Substitutions in a nanobody against pimeloyl-ACP methyl ester carboxylesterase

The target is the enzyme pimeloyl-ACP methyl ester carboxylesterase. The site consists mainly of two proline-rich loops, a neighbouring helix and a histidine-bearing loop. All structures and binding changes here are computational predictions rather than experimental observations.

Target sequence: MDDLRSVDVGEVRLAYRVAGDPKSPPLILLHGVGSDGSSWNPVVPGLAREWRVYVPDLRGFGRSDWPGRYSFELMATDLLGFLDALGLDRVVLTGHSMGGVVSYLLALDHPDRVSALVLVETPPPLPQRRPEPQRPDGQDGPLGFDWPVRPAIVGQVNRPDPCWWQRLAEITAPTLVVAGGPASPFSQKEIDAMAARLPAGQLVTIAVGHGVHKEAPEEFVSVVRRFLAGVRPG

Starting nanobody sequence: QWQLVESGGGLVQAGGSLRLSCTASGFTVSMYSIGWYRQTAGNEREWVAFINSDGDTNYADSVKGRFTISRDNAKNTVYLQMNSLKPEDTAVYYCAAFDYWDDDFSWGQGTPVTVSS

Here is the predicted structure of the unmutated complex.
């Protein structure tokens, strides 16, 4: 995975990288709010052995467009446009934190496009009291993200659409929930409750904290490959 | 700018107690997940305990029942009460606050703890 590509997905262009055999089934990796697609680099070689792995930067991050308007729904709409523009019919979606929210929203609204779901340290849509982000004064150099994304996303994390929690039960796609364990600053009880609400949900704990795929890439690849072996047709 | 300042480390005999403090500036401790890590020479930092914004606490198995994390919101301070200390608790103890938006921790400078047998 060495060449950056881009594609128009409707209102924005998304930058992405791709690895694996073009004839392999597609799998998409979606990063969290503190990063871009490169956060997946430790796990791409292992997953690319059996999957065509697509790693986009979400709107407002990395080398994708920074349009100034952000929401989980806008990011999910971008992801749908990404599938359409690249001719990808049904995909495995793997998302970390923010990317996990985008992933399950696509699975809610377009279940025919999602063959399986992997939610890594993904907060369920339950109200939170996270502080308003403060823009740093005098930051040296450019940000790796468009600043307005933070207040927009924190607003939705604190006050999620109340229907999202109820509708998680509508996701029939096989779903692996990967929890980071007690060293994670994210509520493991809420993640467990999310896994229990998913009709085809499975919970696995890789007890290394929030950055599972960065801290334990080999175990992460092993767990995901085992899960996907039960899902992959043929 | 976030700052975390630890205090309360020192030398103690096995079976003794210490109370570590972590005073924060630049943010409100009750709004974040804040906790403690420890590190021995030549090893990676080991997670010890967290207190989350809602007040829930979590502990590493090695310290459960012996250590208690708490906070005082009026002083913007998090505490680690360490009881029944063992020589294997010897380490430099670091306060850490998780920034949900950078997906990373802010760290204090560390306070050394030595537990003699």
């Amino acid at each position: 995975m060495d060449d950056l590509r881009s594609v128009d997905v409707g209102e924005v262009r998304l930058a992405y990288r791709v690895a694996g055999d073009p004839k392999s089934p597609p799998l998409i990796l979606l990063h969290g709010v503190g990063s871009d697609g490169s956060s997946w680099n430790p796990v791409v070689p292992g997953l690319a052995r059996e999957w065509r792995v697509y790693v986009p930067d979400l709107r407002g991050f990395g080398r994708s467009d920074w349009p100034g308007r952000y929401s989980f729904e806008l990011m999910a709409t971008d992801l749908l446009g990404f599938l359409d523009a690249l001719g990808l019919d049904r995909v495995v979606l793997t998302g970390h934190s923010m990317g996990g929210v985008v992933s399950y929203l696509l699975a809610l609204d377009h279940p025919d496009r999602v063959s399986a779901l992997v939610l890594v340290e993904t907060p369920p849509p339950l109200p939170q009291r996270r502080p308003e982000p403060q823009r740093p004064d005098g930051q040296d150099g450019p940000l790796g993200f468009d600043w307005p994304v933070r207040p927009a996303i924190v607003g939705q994390v604190n006050r999620p659409d109340p229907c999202w929690w109820q509708r998680l039960a509508e996701i029939t796609a096989p779903t692996l929930v990967v929890a980071g364990g007690p060293a994670s600053p994210f509520s493991q009880k809420e993640i467990d409750a999310m896994a229990a609400r998913l009709p085809a949900g499975q919970l696995v704990t890789i007890a290394v904290g929030h950055g599972v795929h960065k801290e334990a890439p080999e175990e992460f690849v092993s767990v995901v490959r085992r899960f996907l072996a039960g899902v992959r047709p043929g | 700018q976030w700052q975390l300042v630890e205090s309360g480390g020192g030398l103690v005999q096995a079976g003794g107690s210490l109370r570590l403090s972590c005073t924060a500036s630049g943010f409100t401790v009750s709004m974040y997940s804040i906790g403690w890590y420890r590190q021995t020479a030549g090893n990676e930092r080991e997670w010890v305990a967290f207190i989350n914004s809602d007040g829930d606490t979590n502990y590493a198995d090695s310290v459960k029942g012996r250590f208690t994390i708490s906070r005082d919101n009026a002083k913007n301070t998090v505490y680690l009460q360490m009881n029944s200390l063992k020589p294997e608790d010897t380490a430099v103890y670091y306060c850490a606050a998780f920034d949900y938006w950078d997906d990373d921790f802010s760290w204090g400078q560390g306070t050394p703890v030595t537990v003699s047998s």

Numbering is sequential along each chain and follows no antibody scheme. In the starting binder, Met31 and Tyr32 of CDR1 rest on target Pro131, while binder Ser33, Trp47, Phe50 and Asn58 line the target loop from Pro182 to Pro185. CDR3 reaches both loops, the helix and target His210. Each design is made from, and compared with, the best so far, called the reference.

1. If the binder receives Y100M and W101M in CDR3, it is predicted to bind far less strongly. In the reference, Tyr100 lies against target Arg130 and Phe186, while Trp101 touches target Pro133, Arg150 and Val154 and forms a backbone hydrogen bond with Arg150. The variant cannot be placed reliably, and this design alone does not separate the two substitutions.

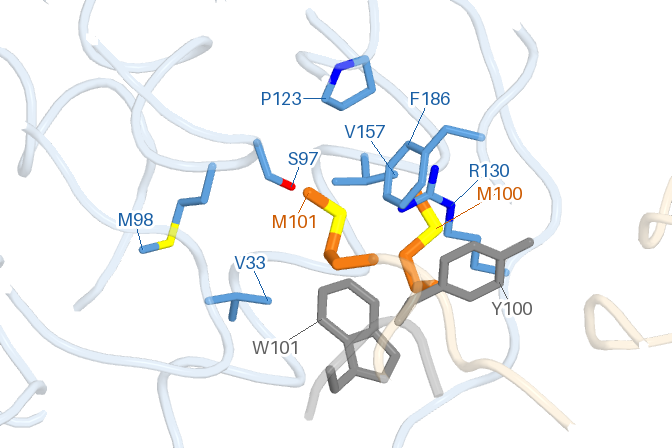
Y100M and W101M laid onto the reference pose near target Arg130, Val157 and Phe186, with old side chains gray, new ones orange and target residues blue. In every panel, a dashed line is a polar contact in that particular model; the description keeps to bonds found in a majority of the models.

2. Y100M alone is predicted to make the binder far weaker than the reference. No dependable binding arrangement emerges once the ring against target Arg130 and Phe186 is gone. This substitution could account for the preceding loss, perhaps because flexible methionine cannot match a flat ring against arginine and phenylalanine.

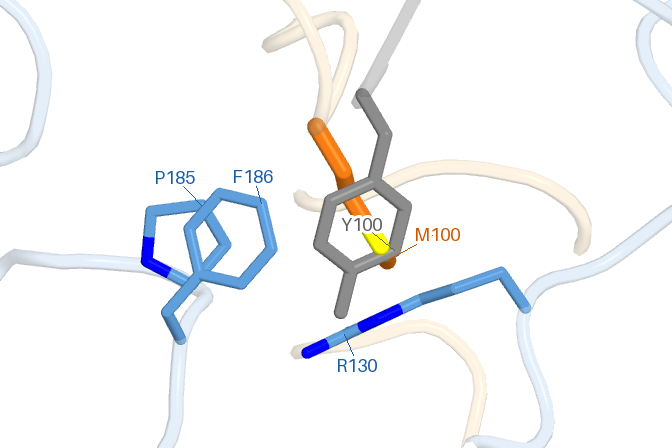
Y100M with target Arg130, Pro185 and Phe186.

3. S33A with Y100P is flagged for a large predicted loss of affinity. Alanine lacks the hydroxyl with which Ser33 can hydrogen-bond to the backbone of target Pro185, and proline removes the aromatic ring while constraining CDR3. The binder's placement is uncertain, and neither substitution can be singled out.

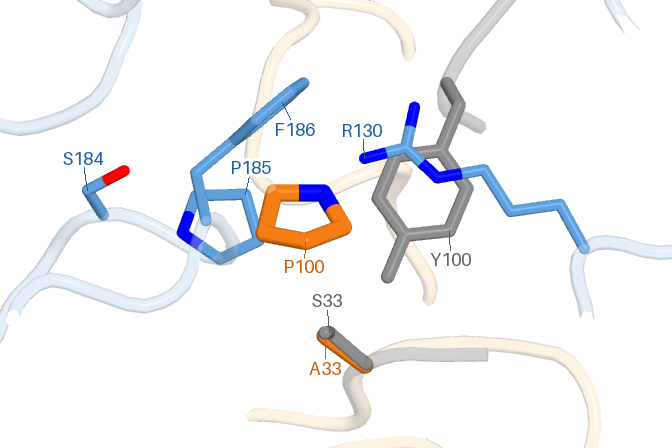
S33A and Y100P laid onto the reference pose, with target Arg130, Ser184, Pro185 and Phe186.

4. W101L is computed to be about neutral for binding. Leucine still touches target Pro133, Arg150 and Val154, although the backbone hydrogen bond to Arg150 disappears. A smaller hydrophobic side chain seems sufficient for this patch. The starting design remains the reference.

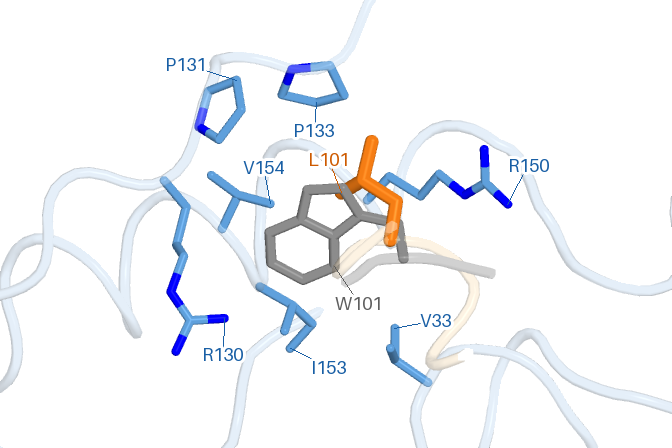
W101L with target Pro133, Arg150 and Val154.

5. With Y100Q, the binder is expected to bind far less strongly. The tyrosine contacts with target Arg130 and Phe186 give way to an ill-defined complex. Polar glutamine fares like nonpolar methionine, which suggests that hydrogen-bonding capacity cannot replace the ring.

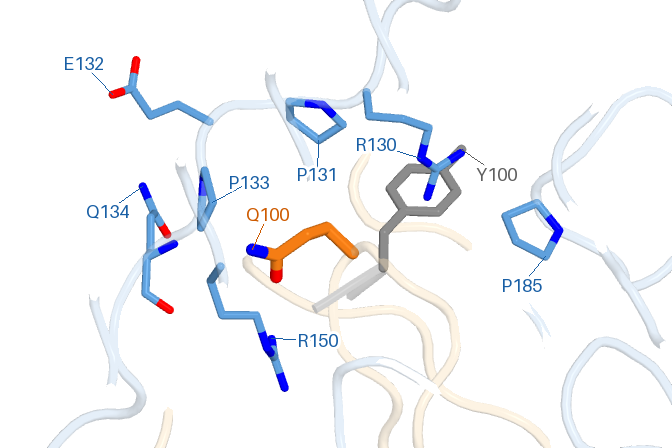
Y100Q with target Arg130, Pro131 and Pro185.

6. S33F in CDR1 is predicted to render the binder more potent at binding than the reference. Phenylalanine gives up the hydrogen bond to target Pro185 but spreads across Ala183, Ser184 and Pro185, and this broader coverage may explain the gain. Elsewhere, binder Tyr100 reaches target Pro131, Trp101 reaches target Glu132, and Asp104 forms a salt bridge with target Lys214. Binder Phe50 leaves target Ser184, and Phe98 and Tyr100 leave target Phe186. This design becomes the reference.

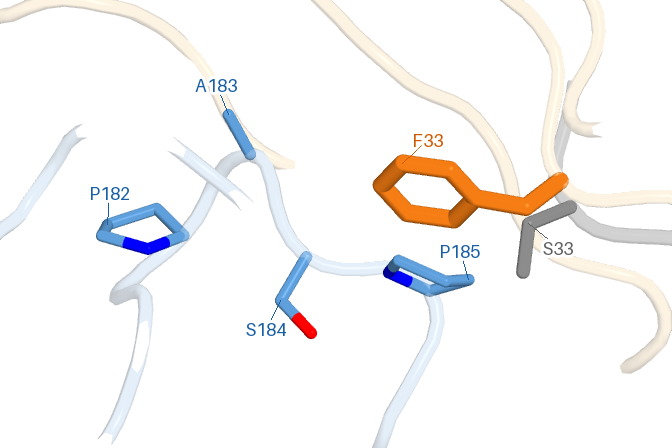
S33F with target Pro182, Ala183, Ser184 and Pro185.

7. Y32M is flagged for a predicted drop in affinity. Methionine keeps the contact with target Pro131, but the salt bridge from binder Asp104 to target Lys214 is lost. Aromatic rings often stack well on proline, so the retained contact may be a poorer one. Tyr32 stays.

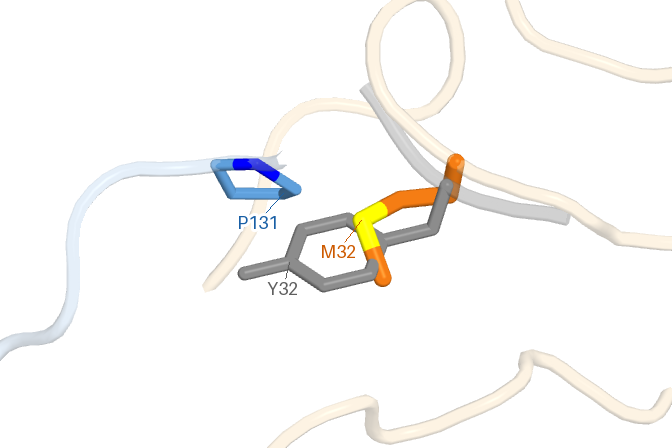
Y32M with target Pro131.

8. F33S with N52L is computed to be favorable for binding. Ser33 regains its hydrogen bond to the backbone of target Pro185. In CDR2, where Asn52 has no persistent contact, leucine settles against target Pro185 and Ser187. Binder Phe50 gains target Ser184 and Pro185, and Asp56 forms a salt bridge with target Lys189. Binder Trp101 leaves target Glu132, Asp103 loses its packing against target His210, and the Asp104 salt bridge disappears. This new reference differs from the start only by N52L, so its advantage over the start belongs to leucine, plausibly through nonpolar contact with the proline. The effect of restoring serine beside Leu52 is not isolated.

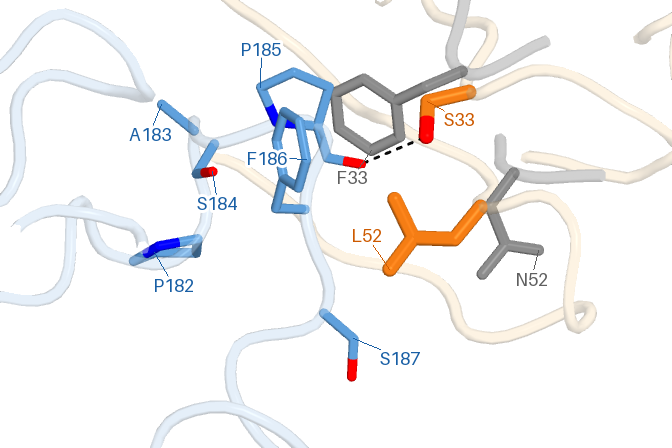
F33S and N52L with target Ser184, Pro185, Phe186 and Ser187.

9. If W101L is made in this reference, the binder is predicted to bind about as strongly. Leucine preserves the contacts with target Pro133, Arg150 and Val154, this time including the backbone hydrogen bond. The large indole again appears dispensable, but its replacement offers no gain, and Trp101 is kept.

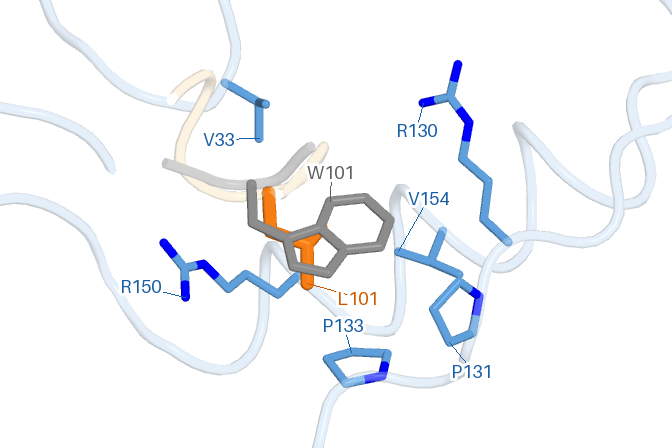
W101L with target Val33, Pro133, Arg150 and Val154.

10. S33R with Y100W is expected to leave the binder far weaker than the reference. Arginine puts a long, charged chain where serine meets target Pro185, and tryptophan enlarges the ring that lies against target Arg130, Pro131 and Phe186. Either could fit poorly, but no reliable structure is available to distinguish them.

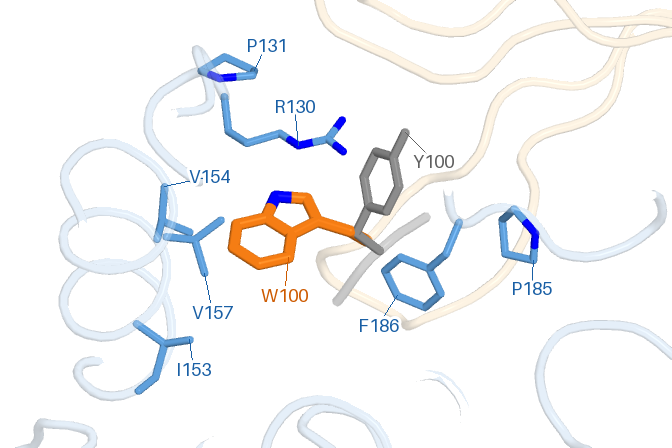
Y100W with target Arg130, Pro131 and Phe186.

11. F50I in CDR2 is flagged for a predicted gain in affinity. Phenylalanine spans target Ala183, Ser184 and Pro185, whereas isoleucine touches only Pro185. Binder Asn58, however, gains a hydrogen bond to the backbone of target Pro182, and Trp101 reaches target Val33. The smaller side chain may let its neighbours seat more closely. F50I joins N52L in the reference.

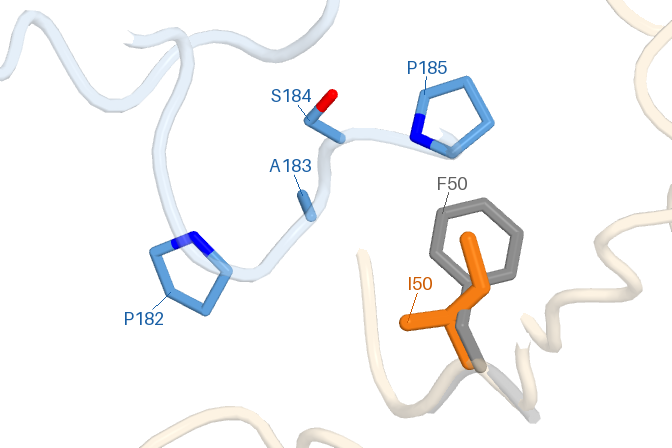
F50I with target Pro182, Ala183, Ser184 and Pro185.

12. Y32P with Y100K is modelled as unfavorable for binding. Pro32 still meets target Pro131, but Lys100 leaves target Arg130 and Phe186 and only grazes Arg150. Binder Asp102 loses its salt bridge to target Arg150, and Asp103 its hydrogen bond to target His210. A positive charge may sit poorly near these arginines, although the proline could also contribute.

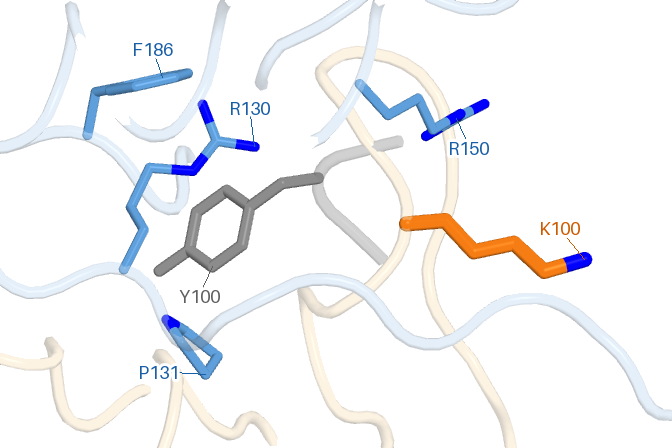
Y100K with target Arg130, Pro131, Arg150 and Phe186.

13. If CDR3 carries F98L, the binder is predicted to bind far less strongly. Phe98 contacts target Pro185, Phe186 and His210, while leucine merely brushes Ala183. The binder shifts: Tyr100 moves onto target Pro185, Tyr32 leaves target Pro131, and Ser33 loses both its packing and its hydrogen bond at target Pro185. The ring therefore appears to position CDR1 as well as making contacts of its own.

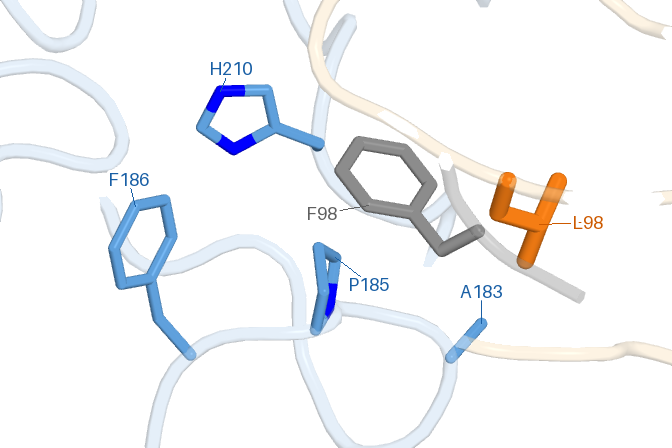
F98L with target Ala183, Pro185, Phe186 and His210.

14. Y100F is expected to render the binder less potent at binding than the reference. The ring stays on target Arg130 and Phe186 and adds Val157, while binder Trp101 exchanges target Pro133 for Ile153. The tyrosine hydroxyl seems to matter, although the contacts do not show why.

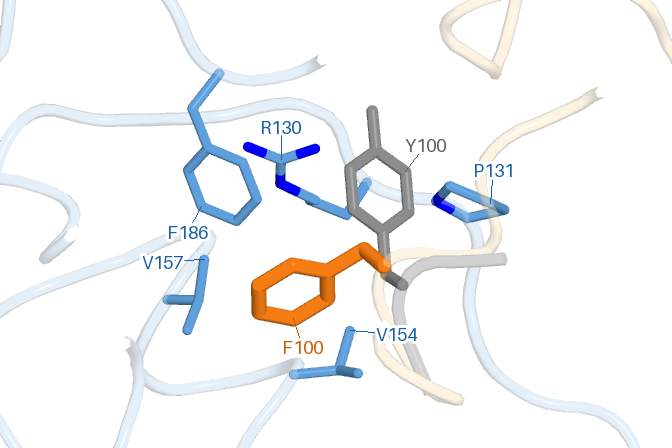
Y100F with target Arg130, Val157 and Phe186.

15. L52F is flagged for a large computed loss of affinity. Phenylalanine keeps the contact with target Pro185 but loses Ser187, and binder Trp101 parts from target Val33. The rigid ring may fit less well than branched leucine, though these modest contact changes do not fully explain so large an effect.

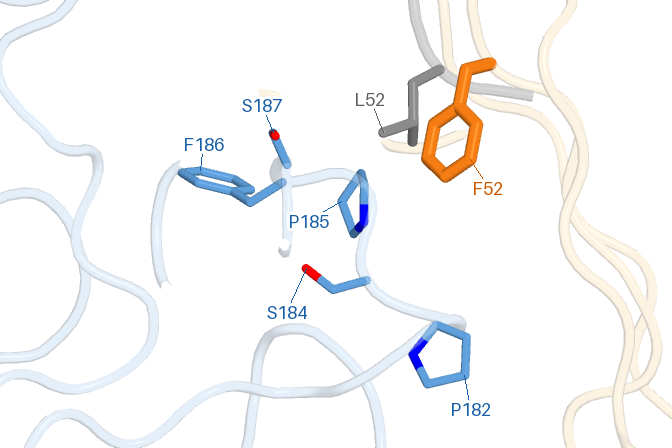
L52F with target Pro185, Phe186 and Ser187.

Design 11 is the best overall. It carries F50I and N52L and is predicted to bind far better than the start, with a confidently modelled interface.

Its sequence: QWQLVESGGGLVQAGGSLRLSCTASGFTVSMYSIGWYRQTAGNEREWVAIILSDGDTNYADSVKGRFTISRDNAKNTVYLQMNSLKPEDTAVYYCAAFDYWDDDFSWGQGTPVTVSS

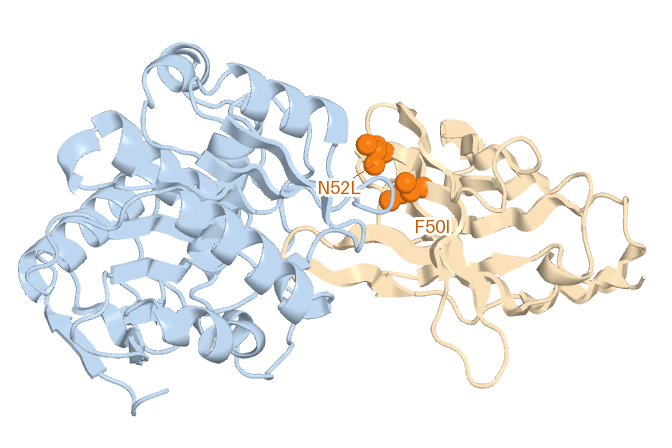
The whole complex, with the target pale blue, the binder pale orange and the side chains changed by F50I and N52L as orange spheres.

The predictions favor a binder that surrounds target Pro185 with branched aliphatic side chains at positions 50 and 52, specifically isoleucine and leucine, and they disfavor phenylalanine at both. Binder Ser33 supplies a hydrogen bond to the same loop. Phenylalanine at position 33 improves on serine in the starting design but is untested beside Leu52.

In CDR3, the predictions favor Phe98 against target Pro185, Phe186 and His210, and Tyr100 against target Arg130 and Phe186. They argue against leucine at binder position 98 and against methionine, glutamine or even phenylalanine at 100. Proline, lysine and tryptophan at 100 also accompany losses, but only in paired substitutions. Position 101 accepts either tryptophan or leucine, while position 32 prefers tyrosine to methionine against target Pro131. The favored design also has salt bridges from binder Asp56 and Asp102 to target Lys189 and Arg150, and hydrogen bonds from binder Asn58 and Asp103 to target Pro182 and His210, although their individual contributions are untested.